# Design review: a minibinder against a Neisseriaceae LprI-like protein

Target, a lysozyme inhibitor LprI-like N-terminal domain-containing protein: MQKKIYFLLLFISVNSFAGPGISNDEQLQQLEARYNQTKLQMNRIYHRMQRGMPANEFQWFSTVQRKWIDYRNANCRYYGRSATGQIECLENMNVTRIKEMQEILRNYQ

Starting binder, 71 residues: MTEAERLFVEFLEATAEDFKLQTLPEVREALEKMTRIYERLKKLDSPSAKRIAKKAERYIREAKKAIEAKE

The two are predicted to dock like this:
């Protein structure tokens, strides 16, 4: 039992690091998961905005958000030198945008 | 950056537009984009491409479920 516990903890510790010593595929998987979490958060705030804003103002925001997504994609392709770098850029831009969207919604509360 | 990795980033960008998947047309558009990228992934023969293609299948399956729930 104690050897199983140590093996499991060691295995978890190795998989938890996003630094040197993990494969490029493992890094991509970790970044995919982090990016997906920001997408989920952005979808949640987007739905809250749809419910909390006048319909015409939300329709305008939706247009802005579509253009922002195009900008995010272009920006991360321009600066990202690797797939991991591009996905990390997408994640970071999403985190910043979520905060901006929360601020916009607060004006309607 | 490998072709498999490039296709994976393109795939993730298509799912990023998926925050708008609450409407049926938007989910259908995302599914179309993801499917085209998946077909390109299937043409690659590397272990990395095969793993990415399996991930793509799961995303596509979830998009199809979302469409069924909205119809």
């Amino acid at each position: 039992m104690q050897k199983k516990i140590y093996f499991l903890l060691l295995f978890i510790s190795v998989n938890s690091f996003a630094g040197p010593g993990i494969s490029n595929d493992e890094q991509l998987q970790q970044l995919e998961a982090r990016y997906n979490q920001t997408k989920l958060q952005m979808n949640r705030i987007y739905h809250r905005m749809q419910r909390g804003m006048p319909a015409n103002e939300f329709q305008w925001f939706s247009t802005v958000q579509r253009k922002w997504i195009d900008y995010r994609n272009a920006n991360c392709r321009y600066y990202g030198r690797s797939a991991t770098g591009q996905i990390e850029c997408l994640e970071n831009m999403n985190v910043t945008r979520i905060k901006e969207m929360q601020e916009i919604l607060r004006n309607y509360q | 950056m490998t072709e498999a990795e490039r296709l994976f980033v393109e795939f993730l960008e298509a799912t990023a537009e998926d925050f708008k998947l609450q409407t049926l047309p938007e989910v259908r558009e995302a599914l179309e984009k993801m499917t085209r990228i998946y077909e390109r992934l299937k043409k690659l023969d590397s272990p990395s491409a095969k793993r990415i293609a399996k991930k793509a299948e799961r995303y596509i399956r979830e998009a199809k479920k979302a469409i069924e729930a909205k119809e």

The site was mostly helical. The binder's first helix lay against target Tyr35, Ala83 and Ile87, its second reached target Arg66, and its third faced target Asp25 and Glu32.

All structures and binding outcomes here were predicted by computer, not measured. Mutations were always in the binder, and each candidate was compared with the parent sequence, meaning the best design up to that point.

## Candidate 1

Asparagine was put in place of both Val9, which touched target Ala83 and Ile87, and Glu26, which paired with target Arg66. The combination was predicted to be strongly deleterious. No reliable binding arrangement emerged, possibly because a polar amide suited the nonpolar patch under position 9 poorly.

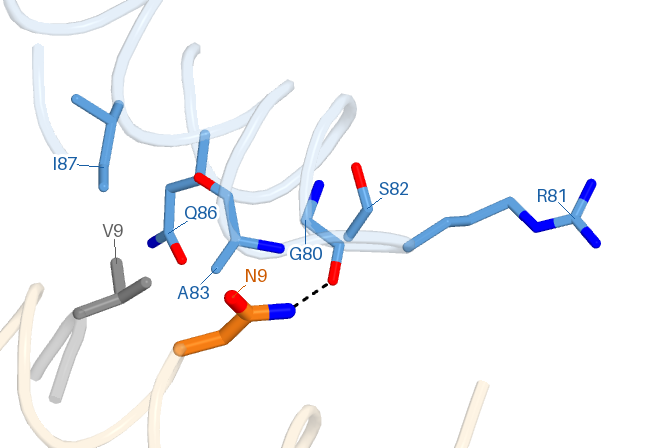
Asparagine in place of Val9 near target Ala83 and Ile87, with the old side chain gray, the new orange and target residues blue. Dashes in these pictures mark polar contacts in a single prediction; only those that persist from model to model count as bonds in the text.

## Candidate 2

Methionine went in place of loop residue Lys20 and leucine in place of third-helix Ala56; neither original held a lasting target contact. This was computed to be favorable and became the parent sequence. The binder shifted, and Met20 lay against target Tyr46, Gln65 and Arg66, while Leu56 stayed off the interface. Trading a positive charge near arginine for nonpolar packing may have helped, though the mutations were not tested separately.

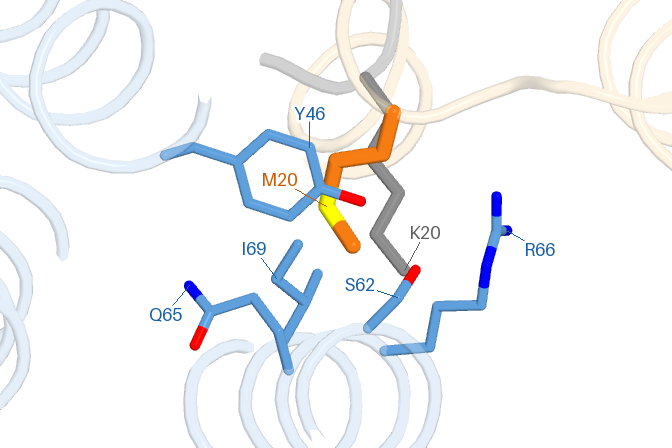
Methionine in place of Lys20, with target Tyr46, Gln65 and Arg66.

## Candidate 3

This candidate had asparagine in place of Thr15, which shared a backbone hydrogen bond with target Lys39, and serine in place of Glu17, which grazed target Arg66 and Ile69. It was predicted to be deleterious. Asn15 bonded to target Tyr35 and Lys39, but the binder moved and its Phe8 left target Leu28, perhaps offsetting the gains.

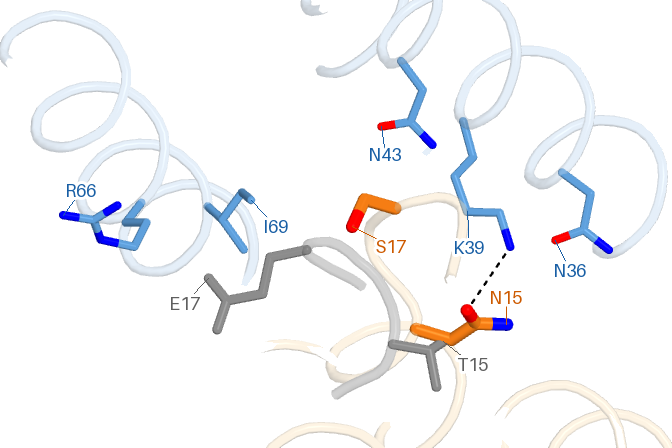
Asparagine in place of Thr15 and serine in place of Glu17, with target Lys39 and Asn43.

## Candidate 4

Valine stood in place of Ala16, loosely adjoining target Tyr35 and Ile69, and glutamine in place of Arg51, salt-bridged to target Asp25. The result was computed to be highly unfavorable. Val16 met target Ile69 in a shifted complex, while Gln51 only brushed target Ile22. The lost salt bridge was a likely cost.

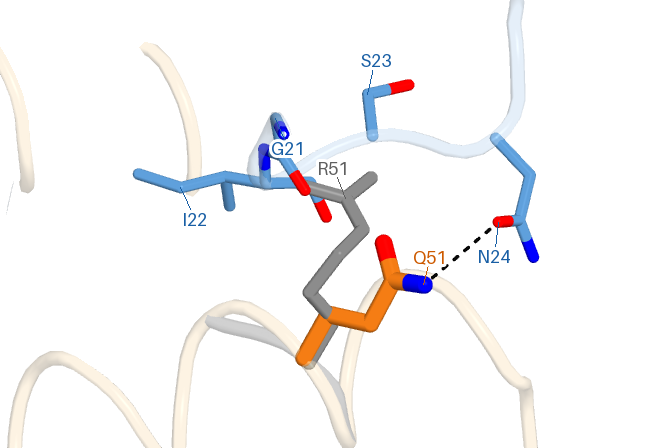
Glutamine in place of Arg51 near target Ile22, with the old binder overlaid on the new pose.

## Candidate 5

Lysine went in place of Glu5, hydrogen-bonded to target Asn24, and aspartate in place of Glu26, paired with target Arg66. Together they were predicted to be strongly deleterious. Lys5 touched target Leu28 and Ala83 without the hydrogen bond, and the shorter Asp26 kept its salt bridge but lost packing. Either loss could have mattered.

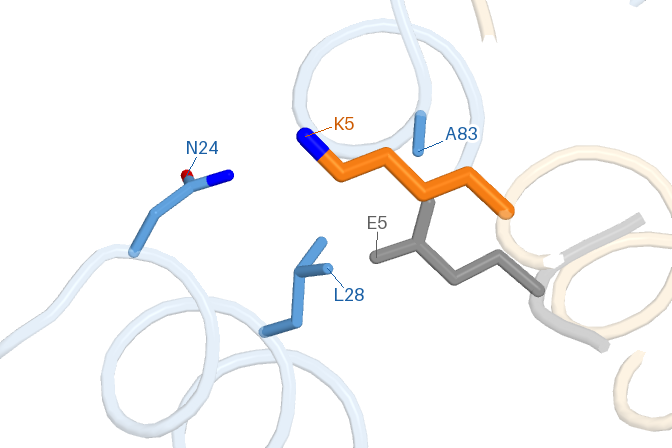
Lysine in place of Glu5, with target Asn24, Leu28 and Ala83.

## Candidate 6

Aspartate in place of Glu26 accompanied lysine in place of Arg51, altering the partners of target Arg66 and Asp25, respectively. Although both charges were conserved, the pair was computed to be very unfavorable. Asp26 held its bridge, whereas Lys51 merely skimmed target Gln29, suggesting that arginine's reach mattered as well as its charge.

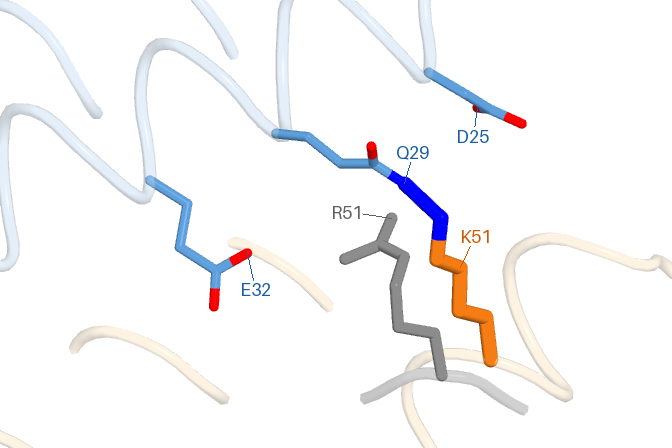
Lysine in place of Arg51, with target Asp25 and Gln29.

## Candidate 7

Methionine was tried in place of Leu21, which brushed target Arg66, with tyrosine in place of Lys55, which paired with target Glu32. A strongly deleterious effect was predicted. The binder repositioned, with Met21 against target Tyr46 and His47 and Tyr55 hydrogen-bonded to target Glu32. Binder Arg58 took over the salt bridge, so the contacts left the outcome unexplained.

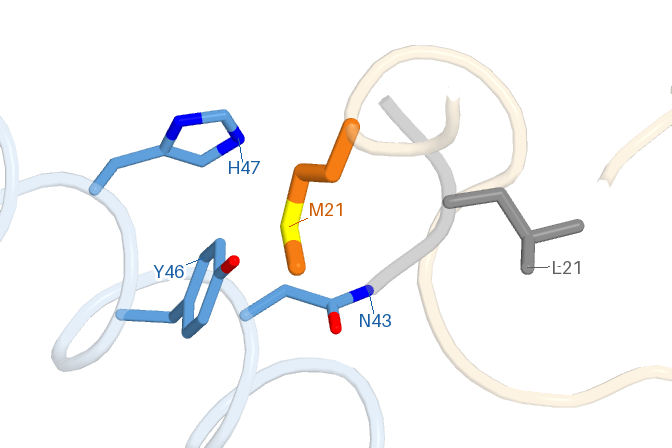
Methionine in place of Leu21 near target Tyr46 and His47, with the old binder overlaid on the new pose.

## Candidate 8

The mutations were glutamine in place of Glu13, serine in place of Thr15 and leucine in place of Glu17. The originals respectively bridged to target Arg77, bonded to target Lys39 and grazed target Ile69. The set was computed to be highly unfavorable. Ser15 kept the backbone bond and Leu17 gained packing. Gln13 engaged target Asn73 and Leu90 but lacked the salt bridge, a plausible penalty.

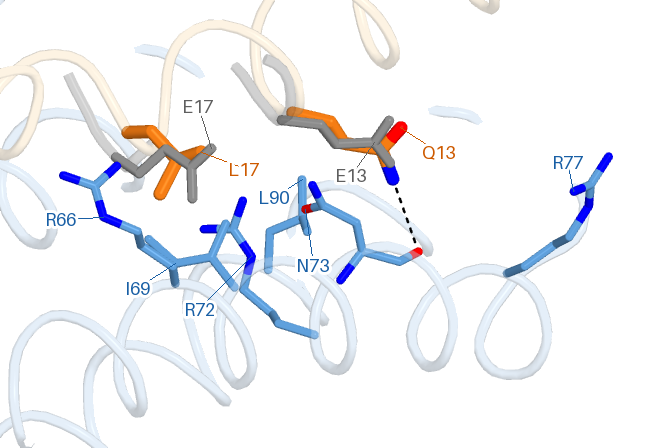
Glutamine in place of Glu13 and leucine in place of Glu17, with target Ile69, Asn73 and Arg77.

## Candidate 9

The third helix received tyrosine in place of Lys55, the partner of target Glu32, and arginine in place of Tyr59, which skimmed target Lys39. This was predicted to be deleterious. Neither new residue engaged the target consistently, and the missing charge pair probably contributed.

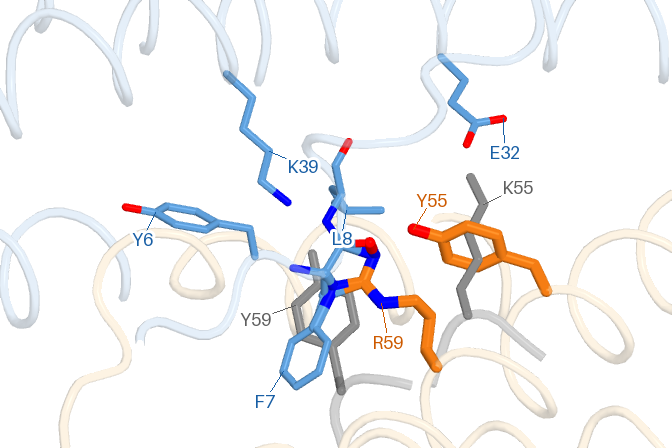
Tyrosine in place of Lys55 and arginine in place of Tyr59, with target Glu32 and Lys39.

## Candidate 10

Leucine went in place of both Phe11, in slight contact with target Glu32, and Phe19, which spread across target Lys39, Met42, Asn43, Tyr46 and His47. The computed effect was very unfavorable. Leu11 made no persistent contact, and Leu19 retained only target Asn43. Leucine apparently could not cover the surface that the ring had.

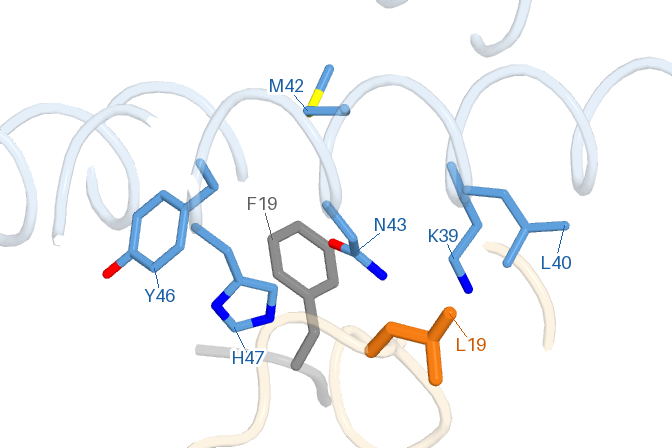
Leucine in place of Phe19, with target Met42, Asn43 and Tyr46.

## Candidate 11

Isoleucine in place of Glu13, which engaged target Asn73 and Arg77, came with aspartate in place of Leu21, which grazed target Arg66. The two were predicted to be strongly deleterious. Ile13 touched the same residues without pairing charges, a loss that Asp21's backbone hydrogen bond with target Arg66 seemingly could not repay.

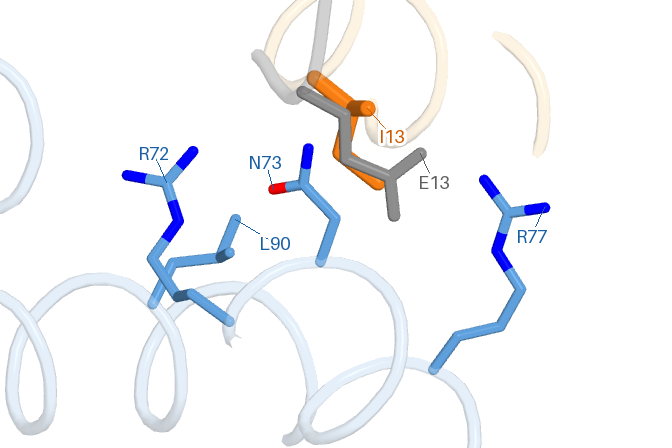
Isoleucine in place of Glu13, with target Asn73 and Arg77.

## Candidate 12

Aspartate stood in place of Glu5, which contacted target Asn24 and Ala83, and arginine in place of Ala16, near target Lys39 and Arg72. This was computed to be unfavorable. The binder shifted; Asp5 preserved both contacts, while Arg16 only brushed target Lys39. A bulky cation may have fitted poorly among basic neighbors.

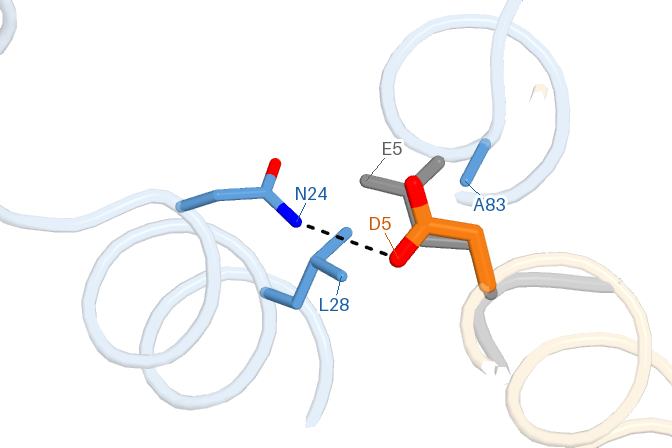
Aspartate in place of Glu5, with target Asn24 and Ala83.

## Candidate 13

Histidine went in place of Ser48, which lightly touched target Asp25, and asparagine in place of Lys55, which bridged to target Glu32. The predicted effect was deleterious. In an altered pose, His48 rested on target Asp25, but the short, neutral Asn55 hardly reached target Glu32, which may have outweighed that gain.

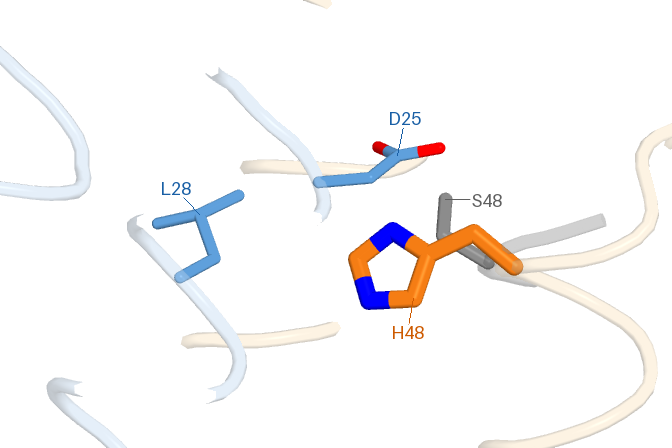
Histidine in place of Ser48, with target Asp25 and Leu28.

## Candidate 14

This candidate combined serine in place of Phe8, arginine in place of Phe11 and tryptophan in place of Tyr59. Phe8 had covered target Leu28, Glu32 and Ile87; the others had only grazed the target. The trio was computed to be highly unfavorable. No dependable complex was modelled, so the loss of Phe8's packing remained only a possible cause.

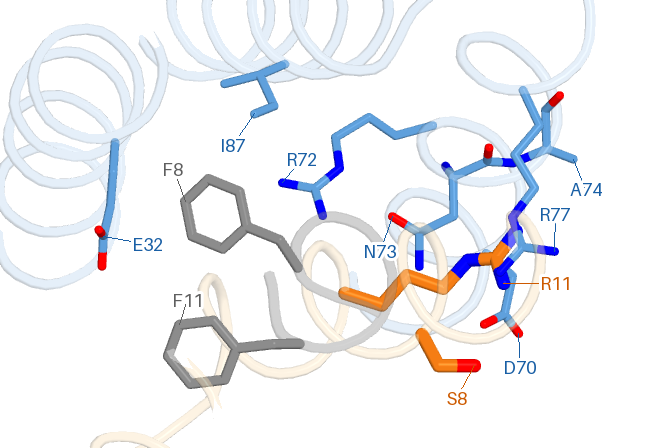
Serine in place of Phe8 and arginine in place of Phe11, overlaid on the earlier pose with target Glu32, Arg77 and Ile87.

## Candidate 15

Aspartate was put in place of Ala16, beside target Tyr35 and Arg72, and threonine in place of Arg51, paired with target Asp25. They were predicted to be strongly deleterious. Asp16 bonded to both neighbors, but Thr51 lost hold of the target. The broken salt bridge or the cost of desolvating Asp16 could have been responsible.

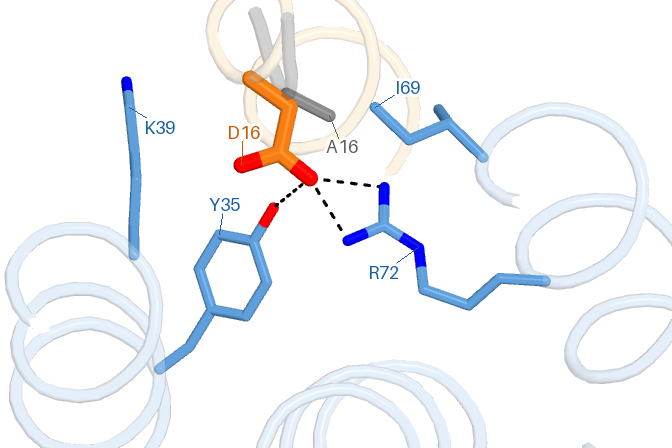
Aspartate in place of Ala16, with target Tyr35 and Arg72.

## Candidate 16

Asparagine went in place of Glu26, the partner of target Arg66, and arginine in place of third-helix Glu62, which lay off the interface. Computed to be favorable, this became the parent sequence. Asn26 hydrogen-bonded to target Arg66, which gained a salt bridge from binder Glu29, and binder Asp18 bonded to target His47. Arg62 made no lasting contact. Nearby acids may have made the charge at position 26 dispensable.

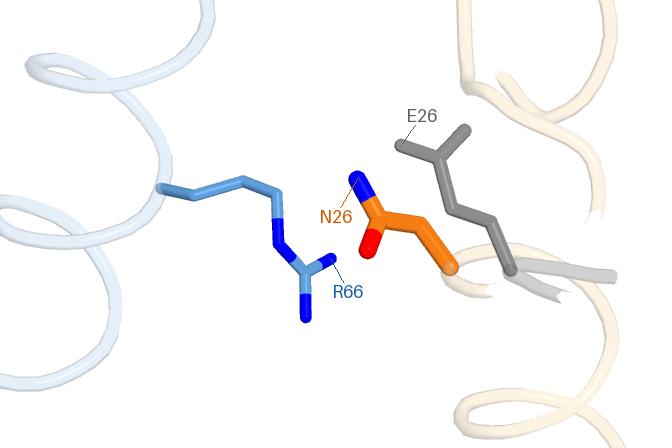
Asparagine in place of Glu26, with target Arg66.

## Candidate 17

Isoleucine in place of Val9, which sat on target Ala83 and Ile87, accompanied arginine in place of Ala16, now against target Ile69. The outcome was predicted to be strongly deleterious. Ile9 kept valine's contacts. Arg16 paired with target Asp70 but approached target Arg66, which lost its bridge to binder Glu17 as the binder moved. Bulk and charge repulsion were plausible causes.

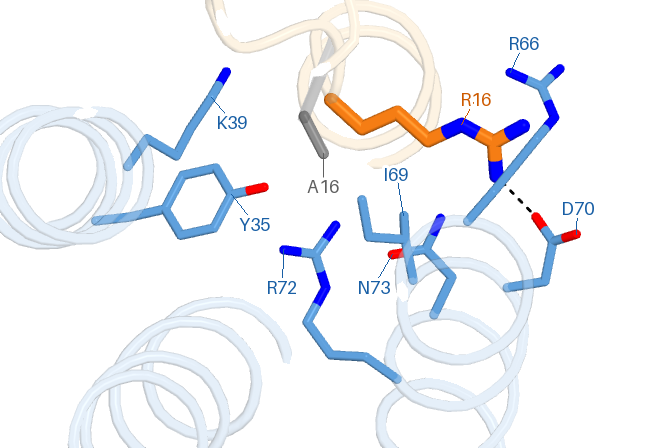
Arginine in place of Ala16, with target Arg66, Ile69 and Asp70.

## Candidate 18

The mutations were glutamine in place of Glu17, leucine in place of Ser48 and aspartate in place of Tyr59. The originals respectively bridged to target Arg66, grazed target Asp25 and hydrogen-bonded to target Lys39. The set was predicted to be beneficial and was carried forward. Gln17 settled on target Tyr46, Leu48 made only light contact, and Asp59 made no steady one. Binder Asp18 and Leu21 both gained target Asn43, hinting at a better-seated loop, though no single mutation could be credited.

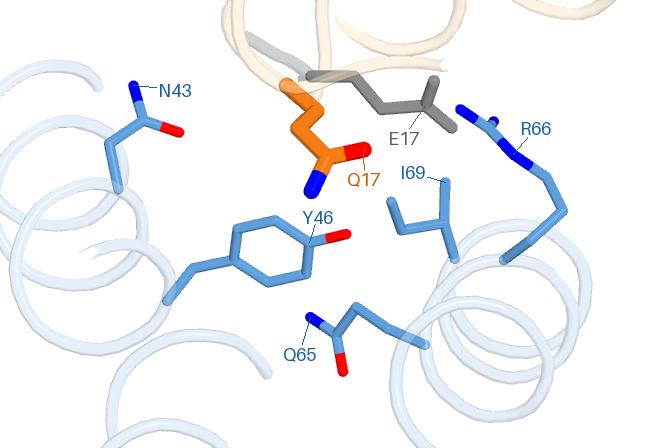
Glutamine in place of Glu17, with target Asn43, Tyr46 and Arg66.

## Candidate 19

Arginine stood in place of Phe8, which covered target Leu28, Glu32 and Ile87, and aspartate in place of Glu13, which engaged target Asn73 and Arg77. This was computed to be very unfavorable. Asp13 retained those contacts and Arg8 bridged to target Asp25 and Glu32, but binder positions 8 and 9 both lost target Ile87. New charge pairs apparently did not replace hydrophobic packing.

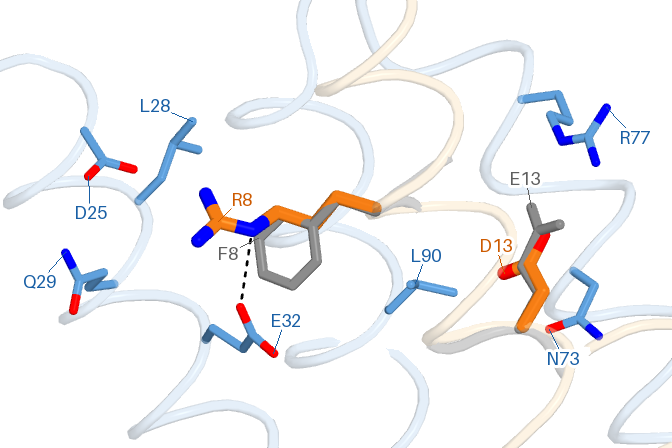
Arginine in place of Phe8 and aspartate in place of Glu13, with target Asp25, Glu32 and Arg77.

## The resulting design

Candidate 18 was the best overall, with predicted binding far more favorable than at the start. It carried Met20, Leu56, Asn26, Arg62, Gln17, Leu48 and Asp59.

Final sequence: MTEAERLFVEFLEATAQDFMLQTLPNVREALEKMTRIYERLKKLDSPLAKRIAKKLERDIRRAKKAIEAKE

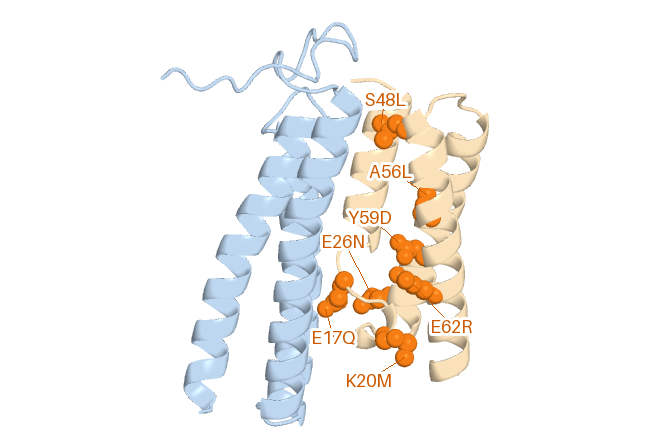
The final complex, with the target pale blue, the binder pale orange and side chains changed from the start as orange spheres.

## What the predictions favored

Mutations always came in groups, so these preferences are inferences. The predictions favored a hydrophobic face on the first helix: aromatic Phe8 with aliphatic Val9 and Leu12, covering target Leu28, Tyr35, Ala83 and Ile87. Polar anchors surrounded it, joining binder Glu5, Glu13, Arg51 and Lys55 to target Asn24, Arg77, Asp25 and Glu32, respectively.

In the loop, they favored a small residue at position 16 against target Ile69, and uncharged Gln17 and Leu21 against target Tyr46. Binder Phe19, Met20 and Asn26 were retained, although their earlier contacts were not among those of the final interface.

The changes to avoid, on these predictions, were polar residues at binder positions 8 and 9, loss of charge at 13 or 55, replacement of Arg51 even by lysine, and anything larger than alanine at 16. New contacts elsewhere did not rescue candidates that gave up these features.